Target, a DSBA-like thioredoxin domain protein from Streptomyces, possibly one domain of the full protein: MSDSTPVGTTARPVLDVWCELQCPDCRTALDDLRALRARYGDRLELRLRHFPLEKHKYAFAGAQAAEEAAVQGQGWAYVEAVLGRVEELERKGEPFLVKVARELGLDAEEFDTALIDGRHILIVDADQAEGKAIGVTGTPTYVIGDERLDGGKSQEGLRERIEEIADRLLGEREA
Binder, the starting nanobody (VHH): DVQLVESGGGLVQPGGSLRLSCAASESIADMPYMAWYRQGPGEQRELVAVIARKGFQQYADSVKGRFTISRDNAKNMVYLLMSNLRPEDTAVYYCNRLTWGPWGQGTQVTVSS

Predicted structure:
């Protein structure tokens, strides 16, 4: 193995995406996330971080639902499915979250139980608390390296900036 | 907004017990969750216990088996029974509705030998 297995900034870059499932701007961000996934594959880790906005009644339930879907092996598929139908979540609420789980072939009975018993609350709360601590105020917000990029008002140019940072970090890792 | 007033803190020796109380200014019966948080010196506020309207409870790993959350909807009260206290449990304790709502003054718990 090379002497390039260091700790810290030379590890595989992580893109944290602070997001919630009732946010239309997070829906818009999905195309950019797919493009980043296609370009970088395993060289860039895309990590969803929960940031349920208080104004969105079902965002906290949606975050718990995403965690349960991840436990059942389909976290990103679930997030994309719900965000693709964000207006239905707004209208129908928690029954819609369970409906999407059923449509994806997840265990819908266990899924509904997880929303009721709150087993994922601590994970969601910890994410939200960390987001607030680092200055996240809206969704989507991207964090990569030392930069925080606010996508809540405009996503123009953000993917390109993320790519610049990712390429730099990957270059340092190989240097 | 719902006002939440914490009480019952104090100075206690390691291994001791305390019961914290949270009085709500409005009915809590329809609130899906009530919670206790704590904040140690220079630390972020952390969630330590949650109780759902149907009575399900969730605990941070650091307090499992030692803390018990309960609620009395008739009295609009939430409680945290803390047993086998440790110095690292020293913090200001707050109750909240597990959302963005305003925070009360909290109640100080100090565990010192």
């Amino acid at each position: 193995m090379s002497d390039s297995t260091p700790v810290g900034t030379t590890a595989r870059p992580v893109l944290d995406v602070w997001c919630e499932l009732q946010c239309p701007d997070c829906r818009t961000a999905l195309d950019d996330l797919r493009a980043l996934r296609a370009r970088y594959g395993d060289r860039l880790e895309l990590r969803l971080r929960h940031f349920p906005l208080e104004k969105h009644k079902y965002a906290f339930a949606g975050a718990q639902a995403a965690e349960e879907a991840a436990v059942q092996g389909q976290g990103w598929a679930y997030v994309e499915a719900v965000l693709g139908r964000v207006e239905e979540l707004e209208r129908k609420g928690e029954p819609f979250l369970v409906k999407v789980a059923r449509e994806l072939g997840l265990d819908a009975e266990e899924f509904d139980t997880a929303l009721i018993d709150g087993r994922h609350i601590l994970i969601v709360d910890a994410d939200q608390a960390e987001g607030k601590a680092i200055g996240v105020t809206g969704t989507p917000t991207y964090v990569i390296g030392d930069e925080r990029l606010d996508g809540g008002k405009s996503q123009e140019g953000l993917r390109e900036r993320i790519e610049e940072i990712a390429d730099r970090l990957l270059g340092e890792r190989e240097a | 907004d719902v006002q939440l007033v914490e009480s019952g803190g104090g100075l206690v020796q390691p291994g001791g017990s305390l019961r914290l109380s949270c009085a709500a200014s409005e009915s809590i019966a329809d609130m899906p969750y009530m919670a206790w948080y704590r904040q140690g010196p220079g630390e972020q506020r952390e969630l330590v216990a949650v109780i759902a309207r149907k009575g399900f409870q969730q605990y941070a790993d650091s307090v499992k088996g030692r803390f018990t959350i309960s609620r009395d909807n008739a009295k609009n009260m939430v409680y945290l029974l803390m047993s086998n206290l440790r110095p690292e449990d020293t913090a200001v304790y707050y109750c909240n509705r597990l959302t963005w709502g305003p925070w009360g003054q909290g109640t100080q718990v100090t565990v010192s030998s």

Both chains were numbered sequentially from the first residue shown, so the nanobody positions do not follow an antibody numbering scheme. All structures and binding effects described here were computed; none was measured in an experiment.

The site combined helical target residues, among them Phe60, Leu115, Ile116, Asp117, Ile121, Leu122, Asp125 and Gln128, with loop residues Pro52, Leu53, Glu54 and Gly118. It was therefore greasy in places, acidic in others, and offered backbone groups for hydrogen bonding.

In the starting model, binder Tyr33 in CDR1 packed on target Ile121 and hydrogen-bonded to the backbone of target Leu115. From CDR2, Val50 also packed on Ile121, Phe56 lay against target Ile116 and Asp117, and Gln58 hydrogen-bonded to the backbone of Asp117 while packing on target Gly118 and Arg119. From CDR3, Leu98 sat against target Phe60 and Ile121. Its neighbour Trp100 packed on target Phe51, Glu54, Gln128 and Lys132 and hydrogen-bonded to the backbone of Pro52. Two framework residues helped: Tyr37 packed on and hydrogen-bonded to target Asp125, and Leu47 packed on target Leu122 and Asp125. This design was the first current lead.

The first variant carried Y33M in CDR1, and it ranked far worse than the current lead. Met33 still packed on target Ile121, but the hydrogen bond to the backbone of Leu115 was gone, and binder Tyr37 no longer packed on target Asp125. Methionine's side chain is greasy but cannot replace a tyrosine hydroxyl, which probably contributed to the loss. The lead kept Tyr33.

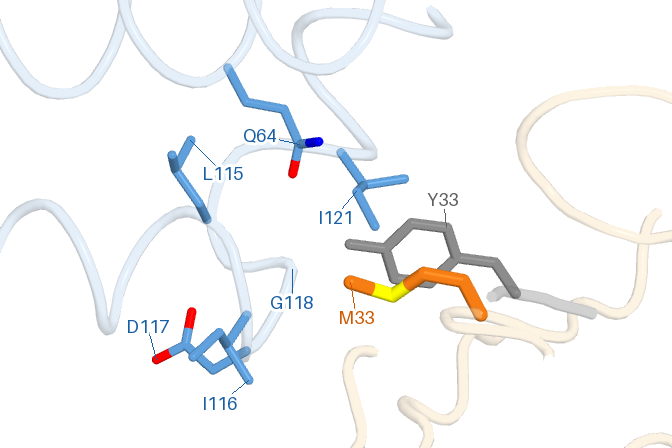
Y33M in close-up, with the old side chain in gray, the new one in orange and target residues, including Leu115 and Ile121, in blue. Here and below, any dashes link polar atoms that lie close in one sampled model; only those that persist from model to model count as bonds in the text.

Y33S put a small polar side chain at the same place. Computed binding went down sharply. Tyr33 had supplied both packing on target Ile121 and a hydrogen bond to the Leu115 backbone; the model gave no reliable placement for Ser33, so its own contacts remain unknown. Serine keeps a hydroxyl but lacks the aromatic ring, a likely handicap here. The lead was unchanged.

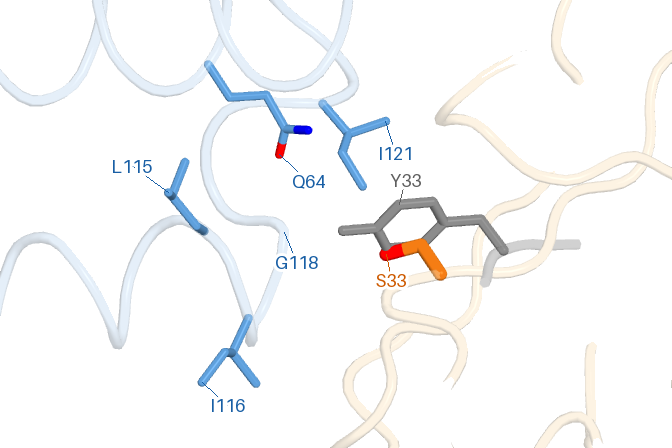
Y33S in close-up, with target residues Leu115, Gly118 and Ile121 among those drawn.

The Y33I/F56Y variant joined a CDR1 edit to one in CDR2, and was predicted to bind far more weakly than the lead. Tyr33 had its usual contacts with target Leu115 and Ile121, while Phe56 had packed on target Ile116 and Asp117. Neither new side chain could be placed with confidence. Isoleucine has no hydroxyl or ring, which may have hurt, but the pair does not show how much either edit cost. Neither was carried forward.

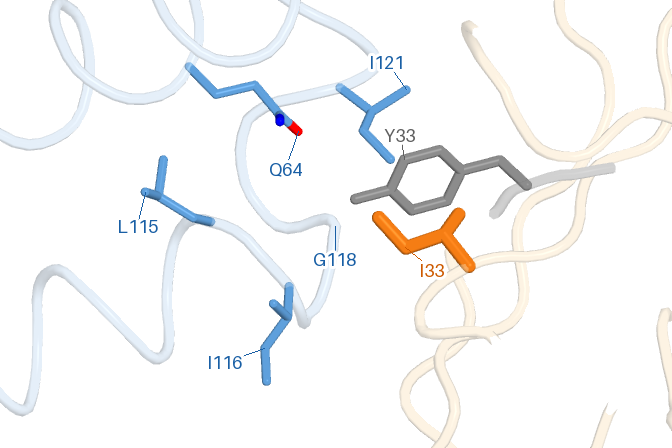
The Y33I edit in close-up, with target residues Leu115, Ile116 and Ile121 among those drawn.

With L98T, in CDR3, the design ranked far lower than the lead. Leu98 had packed on target Phe60 and Ile121, both hydrophobic. The position of Thr98 was not resolved reliably, but threonine is smaller and more polar than leucine, so it probably suited that greasy surface less well. Leu98 stayed.

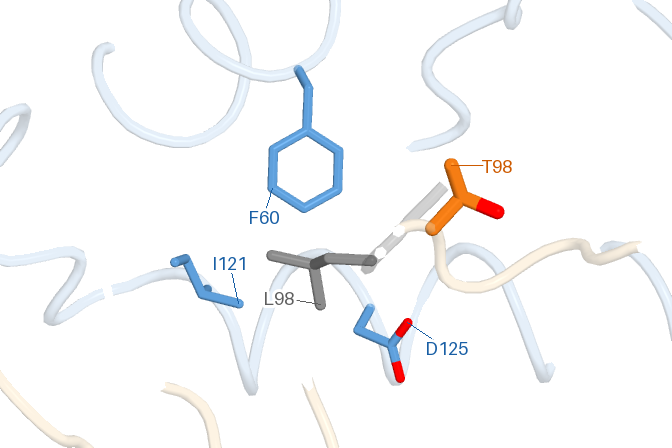
L98T, with the variant laid onto the earlier design's pose and target residues Phe60, Ile121 and Asp125 drawn.

L98R placed a long, positively charged side chain at the same CDR3 position, and the variant ranked far worse. The whole pose shifted. Arg98 formed a salt bridge with target Glu54, binder Arg53 formed another with target Glu94, and binder Pro32 packed on target Phe60. Tyr33 exchanged its hydrogen bond to the Leu115 backbone for one to target Asp125, while Tyr37 lost both its contacts with Asp125. The new charge pairs apparently did not repay what the original arrangement had provided. The lead stood.

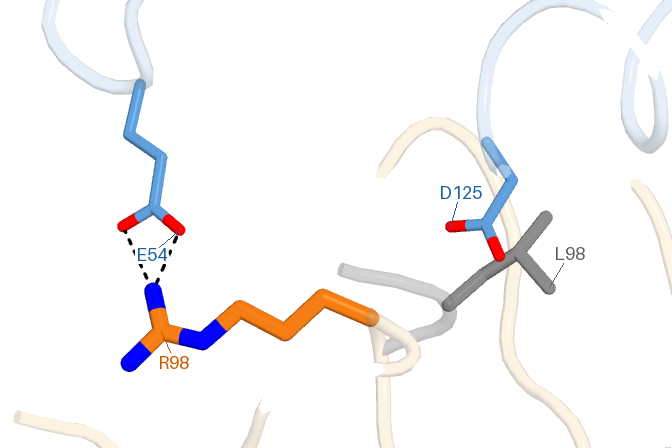
L98R, with the old binder laid onto the new pose and target residues Glu54 and Asp125 drawn.

Two CDR3 positions changed together in L98F/W100N, and computed binding fell by a large margin. Leu98 had covered target Phe60 and Ile121; Trp100 had packed on target Phe51, Glu54, Gln128 and Lys132, with a hydrogen bond to the Pro52 backbone. Neither replacement had a dependable modelled position. Asparagine is much smaller than tryptophan and has no aromatic ring, a plausible source of loss, though the effect of L98F cannot be separated from it. The lead retained both original residues.

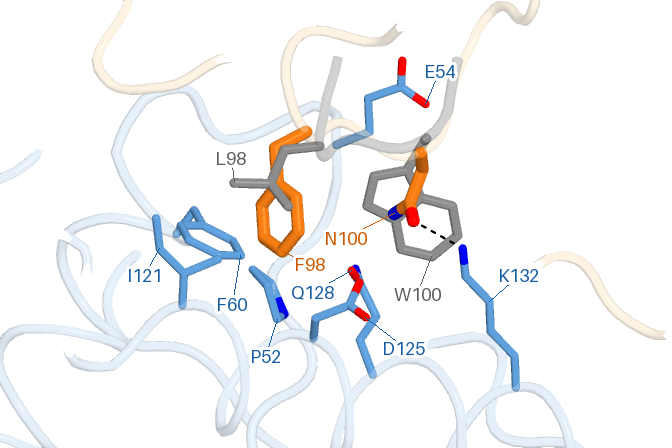
L98F/W100N in close-up, with target residues Pro52, Glu54, Phe60 and Ile121 among those drawn.

V50N/A52L altered two CDR2 residues. This variant, too, was predicted to bind far more weakly. Val50 had packed on target Ile121, and Ala52 had only grazed target Ile116. The new side chains were not placed confidently. Polar asparagine is a poorer match than valine for a hydrophobic isoleucine, which may explain part of the drop; the share due to A52L is unknown. Both edits were dropped.

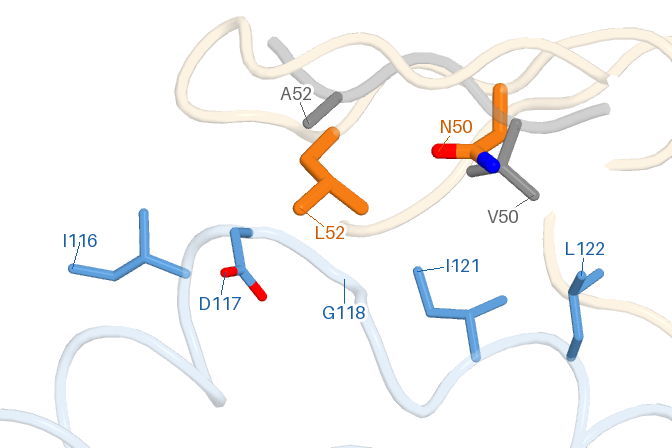
V50N/A52L in close-up, with target residues Ile116, Asp117 and Ile121 among those drawn.

L98K, tried alone, ranked far worse than the current lead. It replaced the leucine that packed on target Phe60 and Ile121 with a charged side chain whose position remained uncertain. Lysine's charge was probably unwelcome beside those hydrophobic residues. Leu98 was kept.

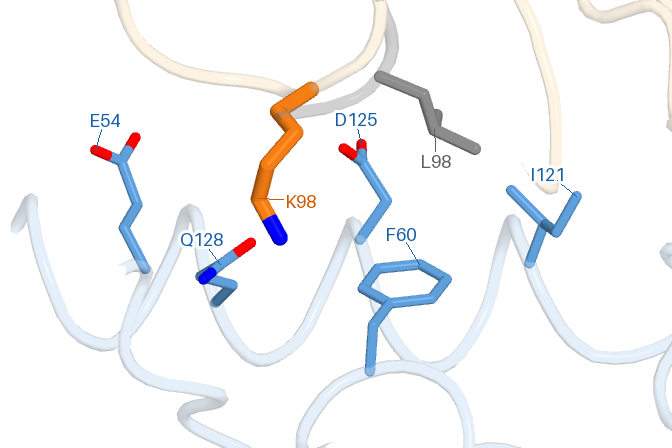
L98K in close-up, with target residues Glu54, Phe60 and Ile121 among those drawn.

Next came Y33L/A52K, spanning CDR1 and CDR2, for which computed binding went down greatly. Tyr33 had held target Ile121 and the Leu115 backbone, whereas Ala52 had made only slight contact with target Ile116. The model was unsure where Leu33 and Lys52 belonged. Leucine is hydrophobic but cannot make tyrosine's side-chain hydrogen bond, a probable weakness; any effect of A52K was hidden within the pair. The lead did not change.

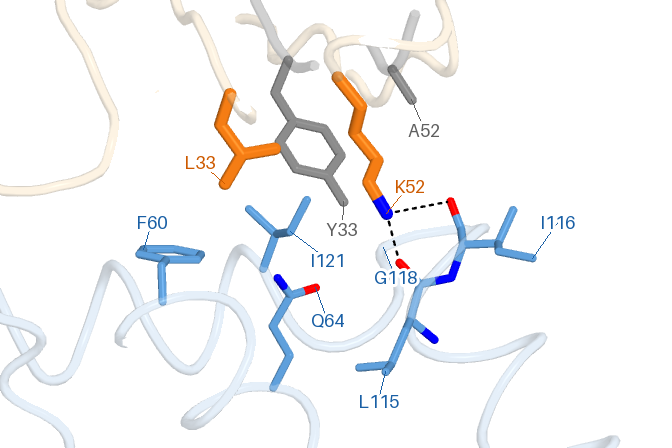
Y33L/A52K in close-up, with target residues Leu115, Ile116 and Ile121 among those drawn.

The single CDR2 edit Q58A made the design rank far lower. Gln58 had hydrogen-bonded to the backbone of target Asp117 and packed on target Gly118 and Arg119. No trustworthy position emerged for Ala58, but alanine's short, nonpolar side chain cannot form such a hydrogen bond, which likely mattered. Gln58 remained in the lead.

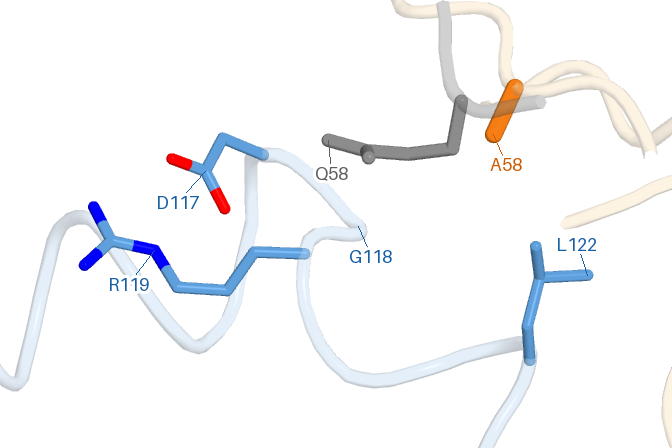
Q58A in close-up, with target residues Asp117, Gly118, Arg119 and Leu122 drawn.

In Y33D/Y59I, one edit lay in CDR1 and the other at the end of CDR2. The variant was predicted to bind much more weakly than the lead. Tyr33 had made the established contacts with target Leu115 and Ile121, while Tyr59 had scarcely met target Leu122. Neither replacement was modelled with confidence. Aspartate brings a negative charge and no ring, probably a poor exchange beside Ile121, but the contribution of Y59I was not isolated. Both tyrosines stayed.

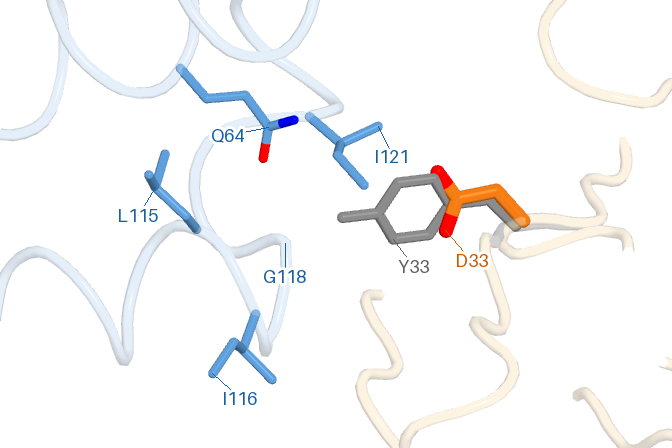
The Y33D edit, with the variant laid onto the earlier design's pose and target residues Leu115 and Ile121 among those drawn.

Y59R/L98K paired the same CDR2 position with CDR3, and it ranked worse than the lead. Arg59 found no lasting partner on the target. The pose moved, with Lys98 forming a salt bridge to target Glu54 and binder Arg53 one to target Glu94. Pro32 packed on target Phe60, and Tyr33 now hydrogen-bonded to target Asp125 instead of the Leu115 backbone. Tyr37 lost its contacts with Asp125. Here again, the gained charge pairs seemingly fell short of compensating for the old contacts, and the two edits cannot be judged separately. Neither was adopted.

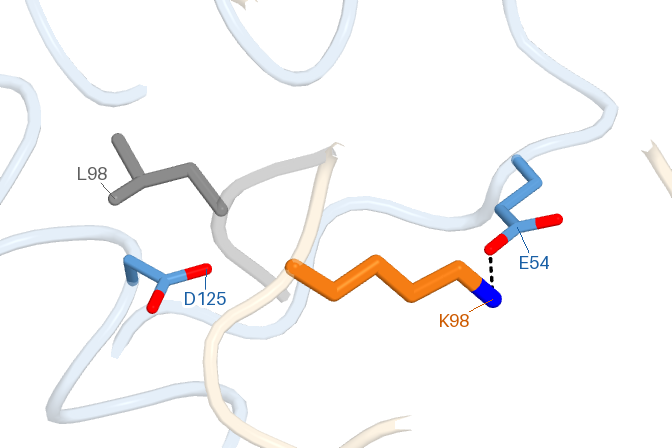
The L98K edit of this pair, with the old binder laid onto the new pose and target residues Glu54 and Asp125 drawn.

F56H/Q58N changed two CDR2 residues facing the Asp117 region, and the variant ranked better than the lead. Phe56 had packed on target Ile116 and Asp117; His56 packed on Asp117 alone. Gln58 had bonded to the Asp117 backbone, and Asn58 hydrogen-bonded to the backbone of both Asp117 and Gly118, without the earlier packing on Gly118 and Arg119. Binder Ala52 also came to pack on Asp117. The added hydrogen bonding may have helped, but the gain belongs to the pair. Both edits were carried forward in a new current lead.

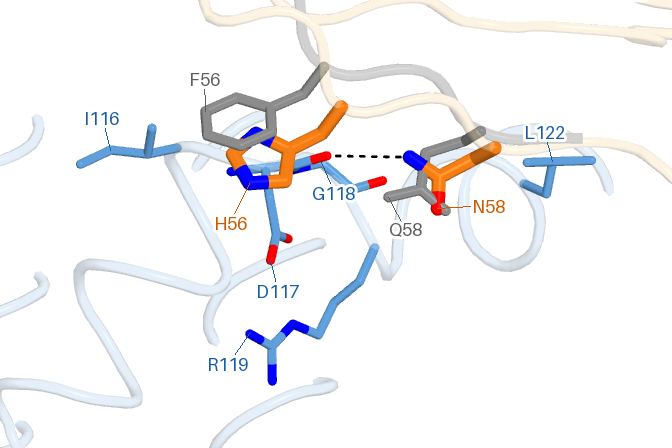
F56H/Q58N in close-up, with target residues Ile116, Asp117, Gly118 and Arg119 among those drawn.

Built on that lead, A52F/H56R ranked far worse. Ala52 and His56 had both packed on target Asp117, but Phe52 and Arg56 had no clear modelled positions. Phenylalanine is far bulkier than alanine and may have crowded this area; the pair leaves the effect of Arg56 open. The lead kept Ala52 and His56.

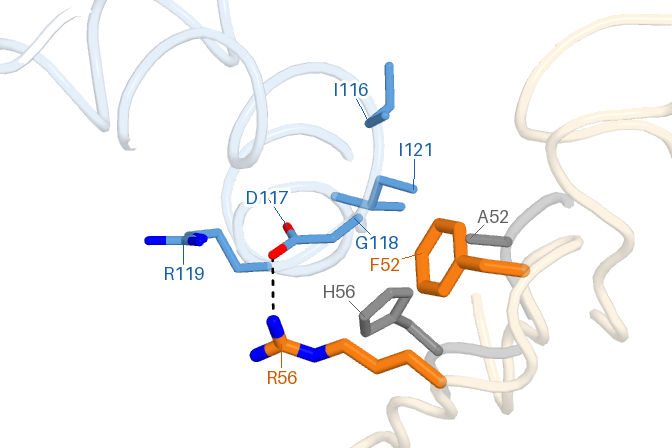
A52F/H56R in close-up, with target residues Ile116, Asp117 and Gly118 among those drawn.

Y59M, a single edit in CDR2, was predicted to bind more tightly than the lead. Contact with target Leu122 was marginal both for Tyr59 and for Met59, and framework residue Gln44 no longer packed on target Ala133. These contacts do not explain the improvement. Met59 joined His56 and Asn58 in the new current lead.

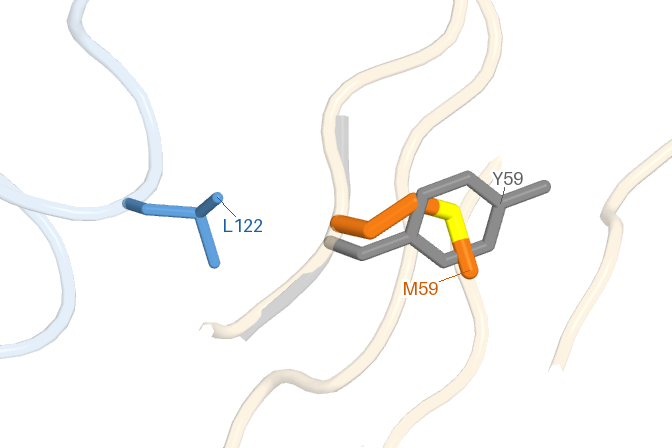
Y59M in close-up, with target residue Leu122 drawn.

For G101S, in CDR3, computed binding stayed about level with the lead. Gly101 had no steady contact with the target, and neither did Ser101, which fits the flat result. The lead kept glycine.

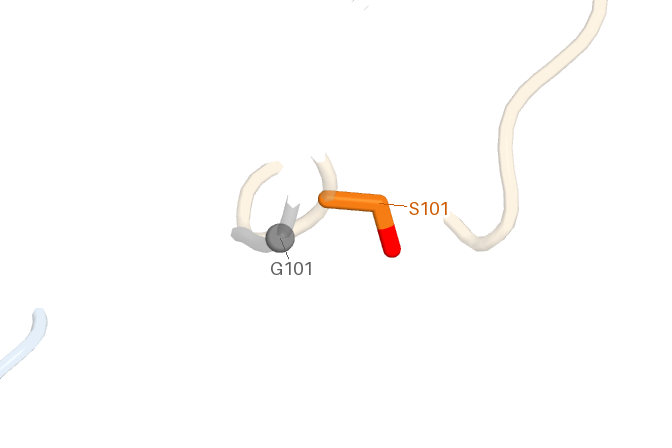
G101S in close-up, with no target residue near enough to be drawn.

R53I, in CDR2, also ranked about the same as the lead. Arg53 made no steady target contact in this pose, and Ile53 made none either, so losing the charge had little visible consequence at the interface. Arg53 was retained.

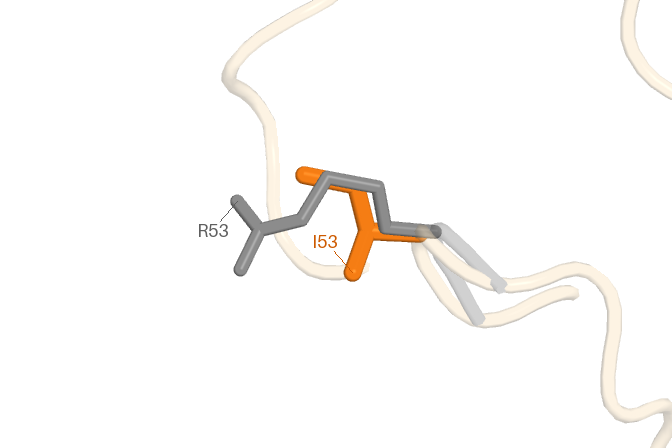
R53I in close-up, with no target residue near enough to be drawn.

The overall best was therefore the starting nanobody with F56H, Q58N and Y59M: DVQLVESGGGLVQPGGSLRLSCAASESIADMPYMAWYRQGPGEQRELVAVIARKGHQNMADSVKGRFTISRDNAKNMVYLLMSNLRPEDTAVYYCNRLTWGPWGQGTQVTVSS

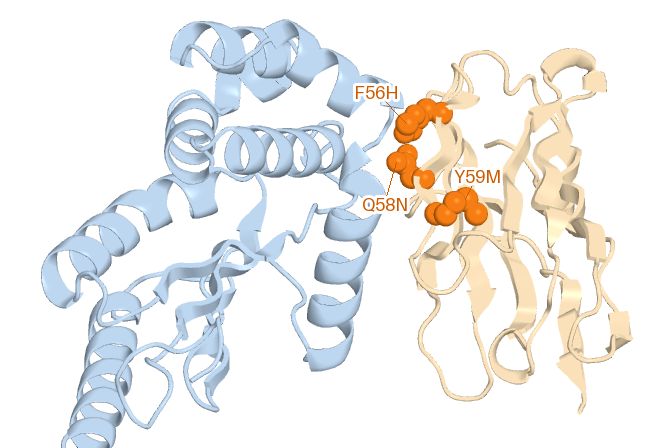
The whole final complex, with the target in pale blue, the binder in pale orange and the side chains that differ from the start as orange spheres.

It was predicted to bind far more tightly than the starting design, through a confidently modelled interface. Tyr33, Val50 and Leu98 still packed on target Ile121, and Tyr33 kept its hydrogen bond to the Leu115 backbone. Ala52 and His56 packed on Asp117, beside Asn58 and its backbone hydrogen bonds. Trp100 packed on target Pro52, Leu53, Glu54 and Phe60, while Leu47 lay against Leu122 and Asp125. Gln44 hydrogen-bonded to the backbone of target Ala129.

The predictions favored a binder that matched the greasy centre of this site and also satisfied the backbone beside it. Position 33 favored tyrosine, which offers a ring and a hydroxyl together; none of the replacements tried there offered both, and every variant carrying one ranked far lower. Position 98 favored leucine against Phe60 and Ile121. Threonine, arginine and lysine each did badly there alone, even when arginine gained a salt bridge, while phenylalanine was tried only alongside the loss of Trp100. Keeping a large aromatic residue at 100 and a small hydrophobic one at 50 looked prudent, although neither position was tested by itself.

Near Asp117 and Gly118, position 58 called for a side chain able to hydrogen-bond to the target backbone: alanine fared badly, and asparagine did well together with His56. Histidine at 56 was favored only as part of that pair. Position 52 was best left as alanine, since every variant with a larger residue there ranked far worse, always with a second edit present. Methionine at 59 was favored for reasons the contacts did not reveal. Positions 53 and 101 tolerated the single changes tried in the later lead, and so offered little leverage. The main things to avoid were charge at 98, loss of the tyrosine at 33, and trading the settled pose for new salt bridges.